A nanobody against a glyoxalase-like domain

The nanobody covered a mixed surface on its target, a glyoxalase-like domain-containing protein from Actinomycetota. An acidic loop and short helix lay on one side, and strands with exposed aromatic and aliphatic side chains lay on the other. Every structure and outcome here was computed, with effects on binding inferred from modelled complexes rather than measured.

Target sequence: MRFQIAVDAADPHRLADFWAAALGWAVEDHEPAVRAALEAGHADDTDVVTHNGRLAWSAAAAAVLPGSTREDSGRRLLFQAVPEAKAGKNRLHLDLSVGRDRLDAETERLTALGATVLYRVDEPAGFHVTLQDPEGNEFCVQ

Starting nanobody: QVQLQESGGGLVQPGGSLRLSCAASGTSSFGILVGWYRQAPGKERELVASINAKGRIRYAESVEGRFTISRDNVKNTLYLQMNSLKPEDTAMYYCRDVFDDSWGQGTQVTVSS

Computed backbone of the complex, before any changes:
């Protein structure tokens, strides 16, 4: 069984940029497909935006592990525009494994990318930082 | 792999109606930009109707007022209600997920006496 992770978003492009940078992944390049659809009359200017100098779909973006394929489960985060705002704490979240010696550095890097620290634990018995992405989706660094 | 399965085609007399369905599996992106396309013999494949994530609908000029596209996001299913069918509507009809660039196998619609 294969799977993909999908994330509902208000701004799928902002989330794709954040998570690609956070994970050391890449933003999936949709410009060839968008351009082809526009030229064939299968999409119009209301379906597209320009983001970071490239044509993109207005309602979706993705972050991908370079070199992976759609056969590789968990190597693509799909961000989809939805009208509903986030309500409450997410029931699923990513755990980013960086190790204790890199915890502070990675936390600083992630906040510079747009994350918000909620709380941290750094004790002999255990360590982690809980953060939110730019749209308030919770995740941990540990 | 995204899989799209069309159904509901068939033979119908001019003035008749058909309802096409497209069930999507293997994707959560089916709501971003989806549509129905058709290809008549000897012709290029053309857009019939599309619906995007915000619910904006487009129709080909030749079908506007006669065809209605709709979507059930819970079932991941796209529909095309085809009324007042004409012989020139005879074609293979395809479901497409434009975002994933995925096509169904097609369902034949034939309008003749």
């Amino acid at each position: 069984m294969r799977f993909q992770i999908a994330v509902d978003a208000a701004d799928p492009h902002r989330l794709a940029d954040f998570w690609a940078a956070a994970l050391g992944w890449a933003v999936e390049d949709h410009e060839p497909a968008v351009r082809a659809a526009l030229e064939a009359g299968h999409a119009d200017d209301t379906d597209v935006v320009t983001h970071n100098g490239r044509l993109a779909w207005s309602a979706a973006a993705a972050a991908v592990l370079p070199g992976s394929t759609r056969e590789d489960s968990g190597r693509r985060l799909l961000f989809q525009a939805v009208p509903e705002a986030k309500a409450g704490k997410n029931r699923l979240h990513l755990d980013l494994s960086v190790g204790r010696d890199r915890l502070d550095a990675e936390t600083e890097r992630l906040t510079a990318l747009g994350a918000t620290v909620l709380y941290r634990v750094d004790e002999p018995a255990g360590f982690h930082v809980t953060l939110q992405d730019p749209e308030g989706n919770e995740f941990c660094v540990q | 792999q995204v899989q799209l399965q069309e159904s509901g085609g068939g033979l119908v007399q001019p003035g008749g109606s058909l309802r096409l369905s497209c069930a999507a599996s293997g994707t959560s992106s089916f709501g971003i930009l989806v549509g129905w396309y058709r290809q008549a013999p000897g012709k290029e494949r053309e857009l019939v109707a599309s619906i995007n994530a915000k619910g904006r609908i487009r129709y080909a000029e030749s079908v506007e007022g006669r065809f209605t596209i709709s979507r059930d996001n819970v079932k991941n299913t796209l529909y095309l209600q085809m009324n007042s069918l004409k012989p020139e509507d005879t074609a293979m009809y395809y479901c497409r997920d434009v975002f994933d660039d995925s096509w169904g196998q097609g369902t034949q619609v034939t309008v003749s006496s």

Numbering is sequential along each chain and follows no antibody scheme. The acidic side of the site comprised target H42, D44, T46 and D47, while the more hydrophobic side comprised H30, W57, A60 and L78, with Q80 alongside. All substitutions were in the binder, each step starting from the best design so far.

Step 1. S29Y, I32T and L33R changed CDR1, where S29 had made a backbone hydrogen bond to target Q80, I32 had rested on A60 and Q80, and L33 had lain against D47 and W57. In this variant, the binder's predicted hold on the target was stronger, and all three substitutions were carried forward. Y29 now met target V82, T32 met W57, and R33 formed salt bridges with D44 and D47. Replacing a leucine beside carboxylates with a positive charge was the likeliest benefit, although this step could not separate the three.

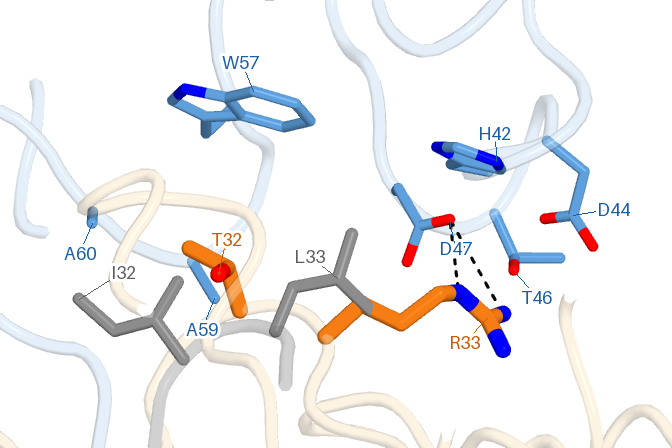
Binder L33R and I32T near target D44, D47 and W57, with old side chains gray, new ones orange and target residues blue. Dashes in these pictures mark polar contacts in a single prediction; the text follows the consensus of the predictions, so the two can differ.

Step 2. R56S shortened a CDR2 arginine that only grazed target T46. It yielded a binder expected to grip about as firmly as the best design so far, and it was not kept. Serine sat against T46, suggesting that the long, charged side chain had added little.

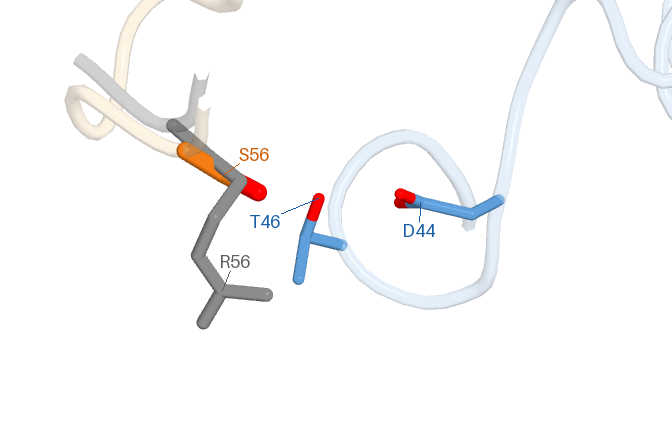
Binder R56S beside target D44 and T46.

Step 3. G31A in CDR1, R58P in CDR2 and F99G in CDR3 came together. G31 had brushed target A59, R58 had hydrogen-bonded to the G41 backbone, and F99 had nestled among H30, W57, A60 and L78. Little effect on affinity was expected, and the best design so far stayed in place. A31 reached target Q80, P58 had no lasting contact, and G99 hardly met W57. The contacts did not explain why losing the phenyl ring cost so little, unless another substitution compensated.

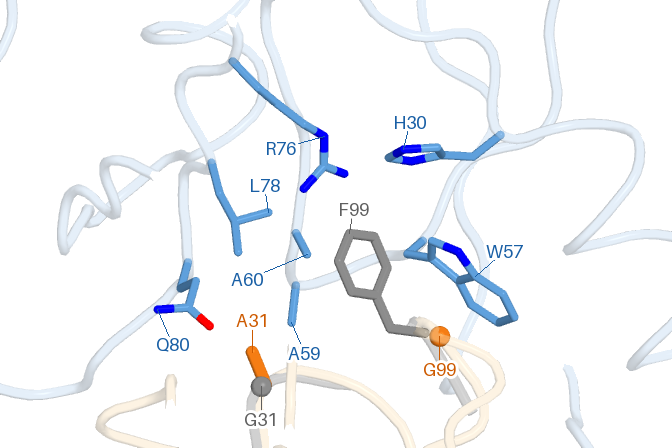
Binder F99G and G31A with target H30, W57, A60, L78 and Q80.

Step 4. R33L restored the original leucine, removing the arginine paired with target D44 and D47. For this binder, predicted association was disfavored relative to the best design so far, so arginine stayed. The variant could not be docked with confidence. This isolated reversal supported the idea that R33 had contributed in step 1, probably by complementing the acidic patch.

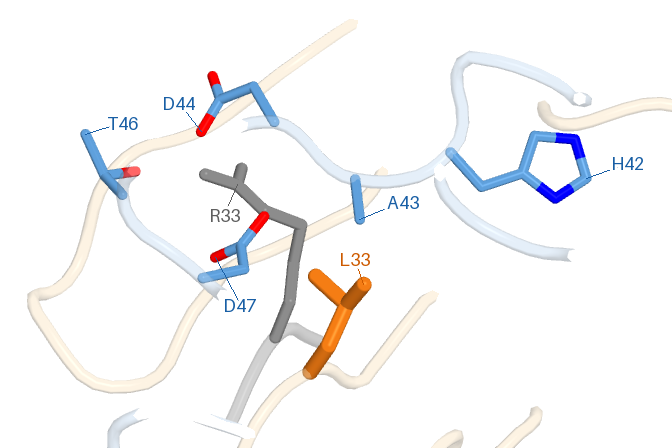
Binder R33L near target D44, T46 and D47.

Step 5. D100N neutralized a CDR3 aspartate that had formed a salt bridge with target R70 in the starting design but now scarcely reached it. Once it was introduced, the modelled interaction strengthened, and N100 was carried forward. The asparagine made no persistent contact itself. Elsewhere, binder Y29 settled against target Q80, N52 gained a hydrogen bond to the T46 backbone, and R58 traded its G41 bond for a salt bridge with D44, while F99 left H30. The benefit seemed indirect, perhaps from a small resettling or from shedding negative charge near an acidic surface.

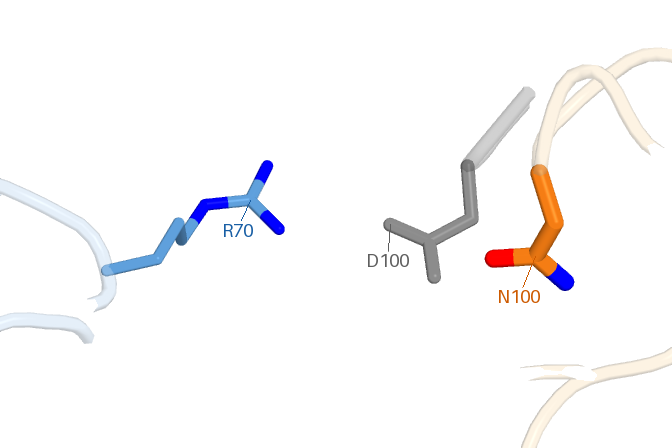
Binder D100N and target R70.

Step 6. S28E, R33M and N52T altered CDR1 and CDR2. S28 had lightly touched target A6 and Q80, R33 had bridged D44 and D47 and hydrogen-bonded to T46, and N52 had bonded to T46 and D47. The variant's predicted hold was far weaker, and it was discarded. No reliable binding arrangement emerged. Methionine kept length without charge, and threonine lacked the asparagine amide, so both plausibly disturbed the same polar network.

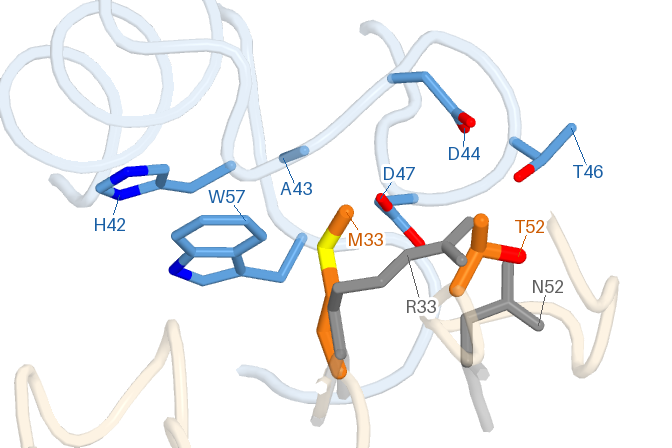
Binder R33M and N52T near target D44, T46 and D47, with the variant laid onto the earlier design's pose.

Step 7. R33N, R56K and F99L replaced the arginine at the acidic patch, the arginine lying on target T46, and the ring against W57, A60 and L78. They yielded a binder predicted to grip much less firmly, and none was kept. Its placement was uncertain. Since positions 56 and 99 had tolerated more drastic changes, suspicion fell on the short, neutral N33.

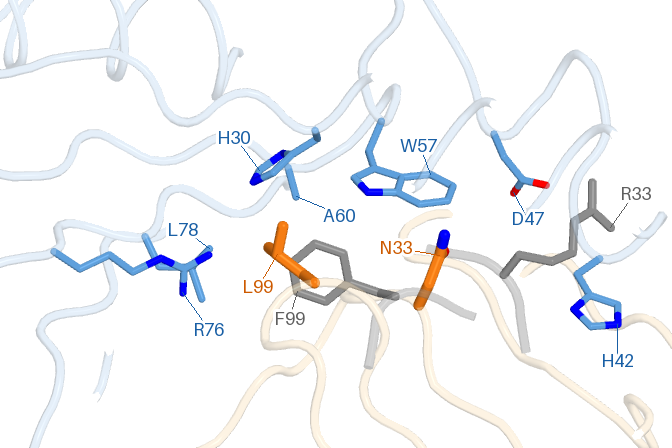
Binder F99L and R33N with target D47, W57, A60 and L78.

Step 8. G31S, R56S and R96Y involved all three CDRs. G31 had lacked a stable contact, R56 had leaned on target T46, and R96 had hydrogen-bonded to H42. The computed effect on affinity was beneficial, and this became the best design so far. S31 hydrogen-bonded to target Q80, S56 bonded to T46 while staying close against it, and Y96 lay on H42. Binder framework Y37 also gained a hydrogen bond to H42, and F99 regained H30. Small hydroxyl groups and a ring beside the histidine were chemically sensible matches. R56S alone had been neutral earlier, which pointed toward the other two or the combination.

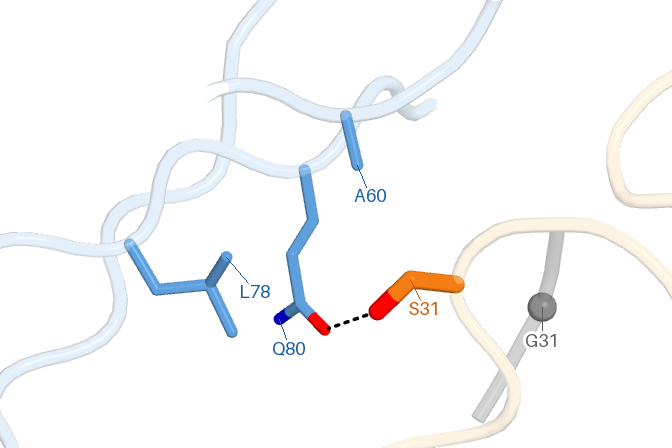
Binder G31S near target A60, L78 and Q80, with the old binder laid onto the new pose.

Step 9. S31F, N52G and S56W replaced the hydrogen-bonding partners of target Q80 (S31), T46 and D47 (N52), and T46 (S56). Predicted association was disfavored relative to the best design so far, which was retained. F31 lay against target A60 and Q80, W56 lay against T46, and G52 only skimmed D47. At target H42, Y96 gained a hydrogen bond, but Y37 lost its own and framework W103 lost contact. Added bulk apparently did not repay the missing polar interactions.

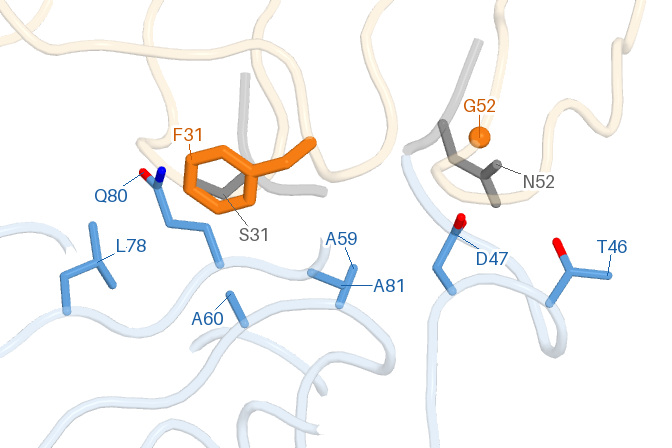
Binder S31F and N52G with target T46, D47, A60 and Q80.

Step 10. N52H, Y96F and N100F changed the asparagine bonded to target T46 and D47, the tyrosine on H42, and a residue without a regular partner. Once they were introduced, the modelled interaction weakened sharply, and they were dropped. No trustworthy complex was obtained, so the cause remained open. Histidine may have fitted poorly where the smaller amide had bonded.

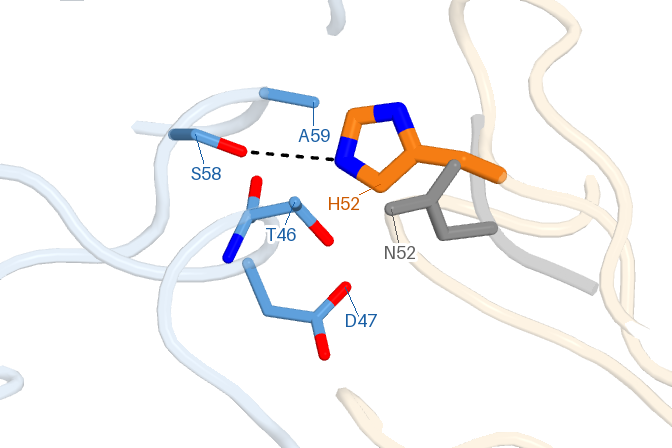
Binder N52H near target T46 and D47.

Step 11. R33F, Y96D and F99Q removed the arginine engaging target D44 and D47, the ring on H42, and the ring among H30, W57, A60 and L78. The binder's expected hold was much weaker, and the variant was set aside. It had no well-defined position on the target. Losing a positive charge while adding a negative one probably suited the acidic loop badly, and glutamine offered less to the hydrophobic patch.

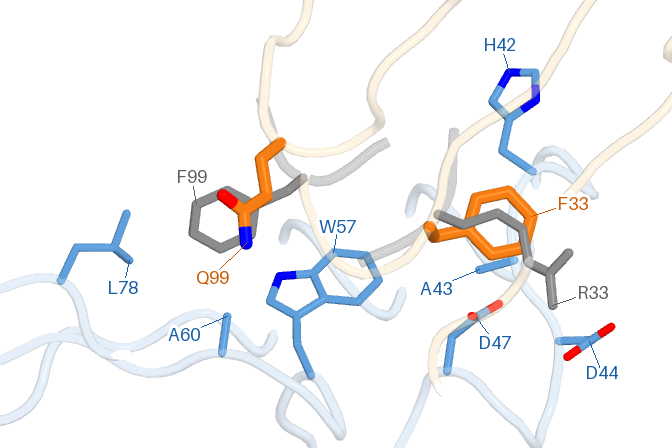
Binder F99Q and R33F with target D44, D47, W57 and L78, with the variant laid onto the earlier design's pose.

Step 12. T32L, R33L and N52S replaced the threonine on target W57 and both residues bonded to T46 and D47. They yielded a binder predicted to grip far less firmly, so none went forward. The binder shifted, with L32 against target W57 and A59, L33 against A43 and D47, and S52 barely reaching D47. Binder R58 gained packing against D44, but S56 no longer packed against T46, nor F99 against L78. Nonpolar contact seemed a poor replacement for the salt bridges and hydrogen bonds.

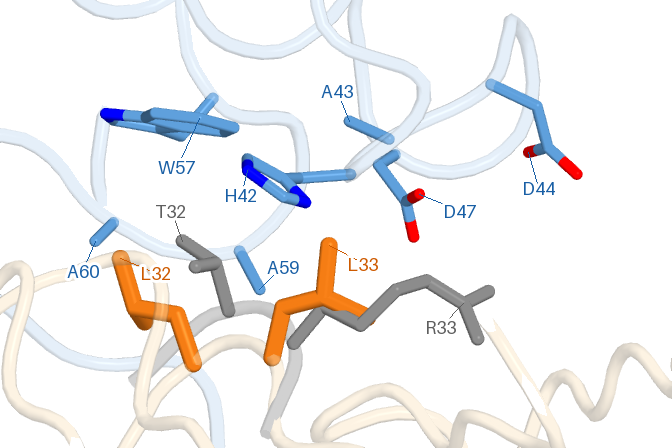
Binder R33L and T32L with target A43, D44, D47, W57 and A59.

Step 13. Y29L, T32I and Y96G changed residues that had grazed target Q80, rested on W57 and lain on H42, respectively. The computed effect on affinity was strongly detrimental, and the best design so far stood. L29 and G96 had no consistent partners, while I32 touched target D47, W57 and A59. Binder Y37 lost its hydrogen bond to H42, and N52 lost its bond to the T46 backbone. With R33 still present, uncovering the histidine or placing isoleucine beside a carboxylate could have accounted for the decline.

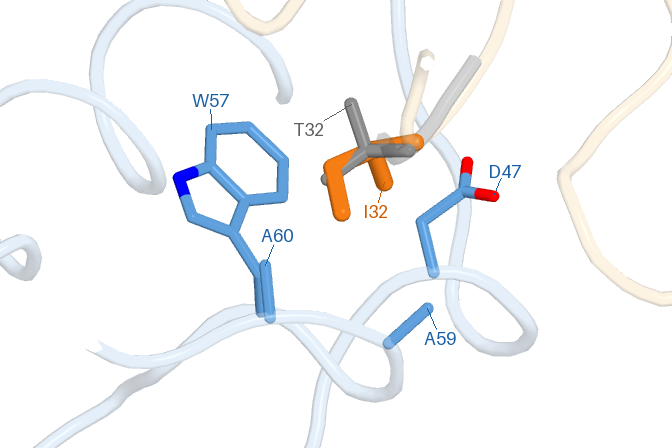
Binder T32I with target D47, W57 and A59.

Step 14. R33Q alone exchanged the arginine engaging target D44, T46 and D47 for a neutral amide. Predicted association was heavily disfavored, and arginine was retained. The variant found no dependable binding mode. Glutamine can donate hydrogen bonds, so the result suggested that this position needed arginine's charge, its reach, or both.

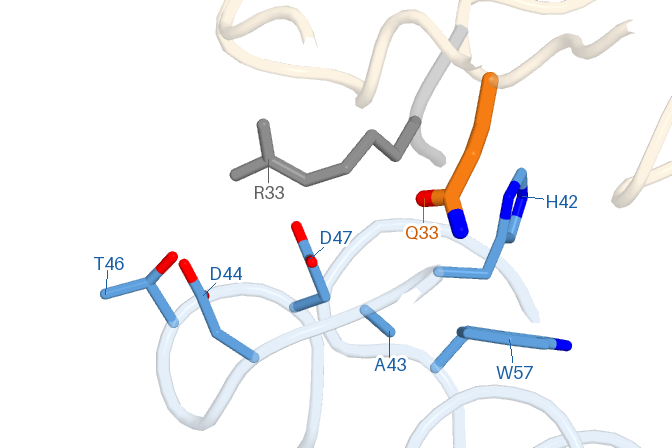
Binder R33Q near target D44, T46 and D47.

Step 15. S56D, R58A and F99Y changed the serine bonded to target T46, the arginine engaging G41 and D44, and the ring in the hydrophobic patch. With these introduced, the modelled interaction weakened, and they were not kept. Y99 preserved the ring's contacts and added a hydrogen bond to target R76, but D56 touched T46 without bonding and A58 lost contact. At H42, Y96 again gained a hydrogen bond while Y37 lost one and W103 drew away. A more negative CDR2 facing acidic residues was a plausible cause.

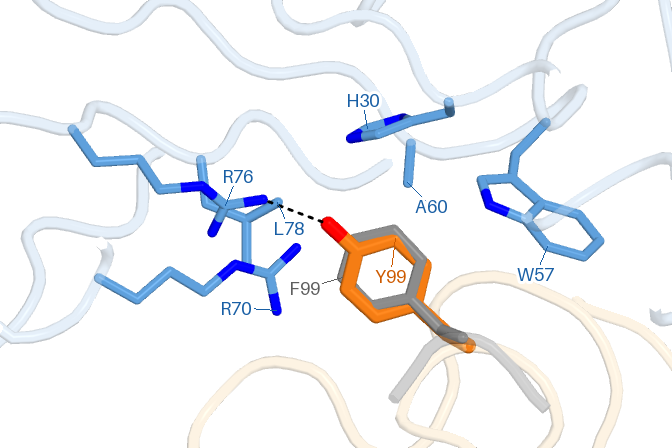
Binder F99Y with target H30, W57, A60, R76 and L78.

The overall best design came from step 8 and carried S29Y, G31S, I32T, L33R, R56S, R96Y and D100N. It was predicted to bind far better than the starting nanobody, with moderate confidence in the modelled interface.

Final nanobody: QVQLQESGGGLVQPGGSLRLSCAASGTSYFSTRVGWYRQAPGKERELVASINAKGSIRYAESVEGRFTISRDNVKNTLYLQMNSLKPEDTAMYYCYDVFNDSWGQGTQVTVSS

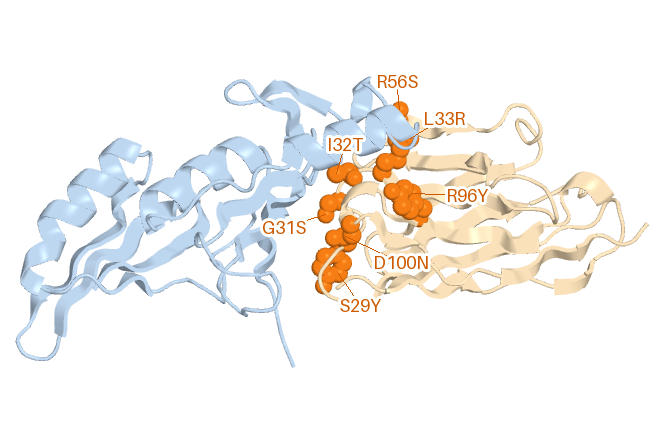
The final complex, with the target pale blue, the binder pale orange and side chains that differ from the start as orange spheres.

Above all, the predictions favored arginine at binder position 33, facing target D44 and D47. Every replacement fared worse, including two made alone. Around it, they favored asparagine at 52 for target T46 and D47, and small hydroxyl-bearing residues at 31 for Q80, 32 for W57 and 56 for T46. Tyrosine at 96 suited target H42, alongside binder Y37, V98 and W103. These preferences rested mainly on combined substitutions. Binder F99 covered the hydrophobic patch and R58 engaged the acidic loop, though neither proved indispensable, and neutral asparagine was preferred to aspartate at 100. The predictions argued against making the binder more negative near this site, uncovering target H42, and trading the polar network around T46 and D47 for hydrophobic bulk.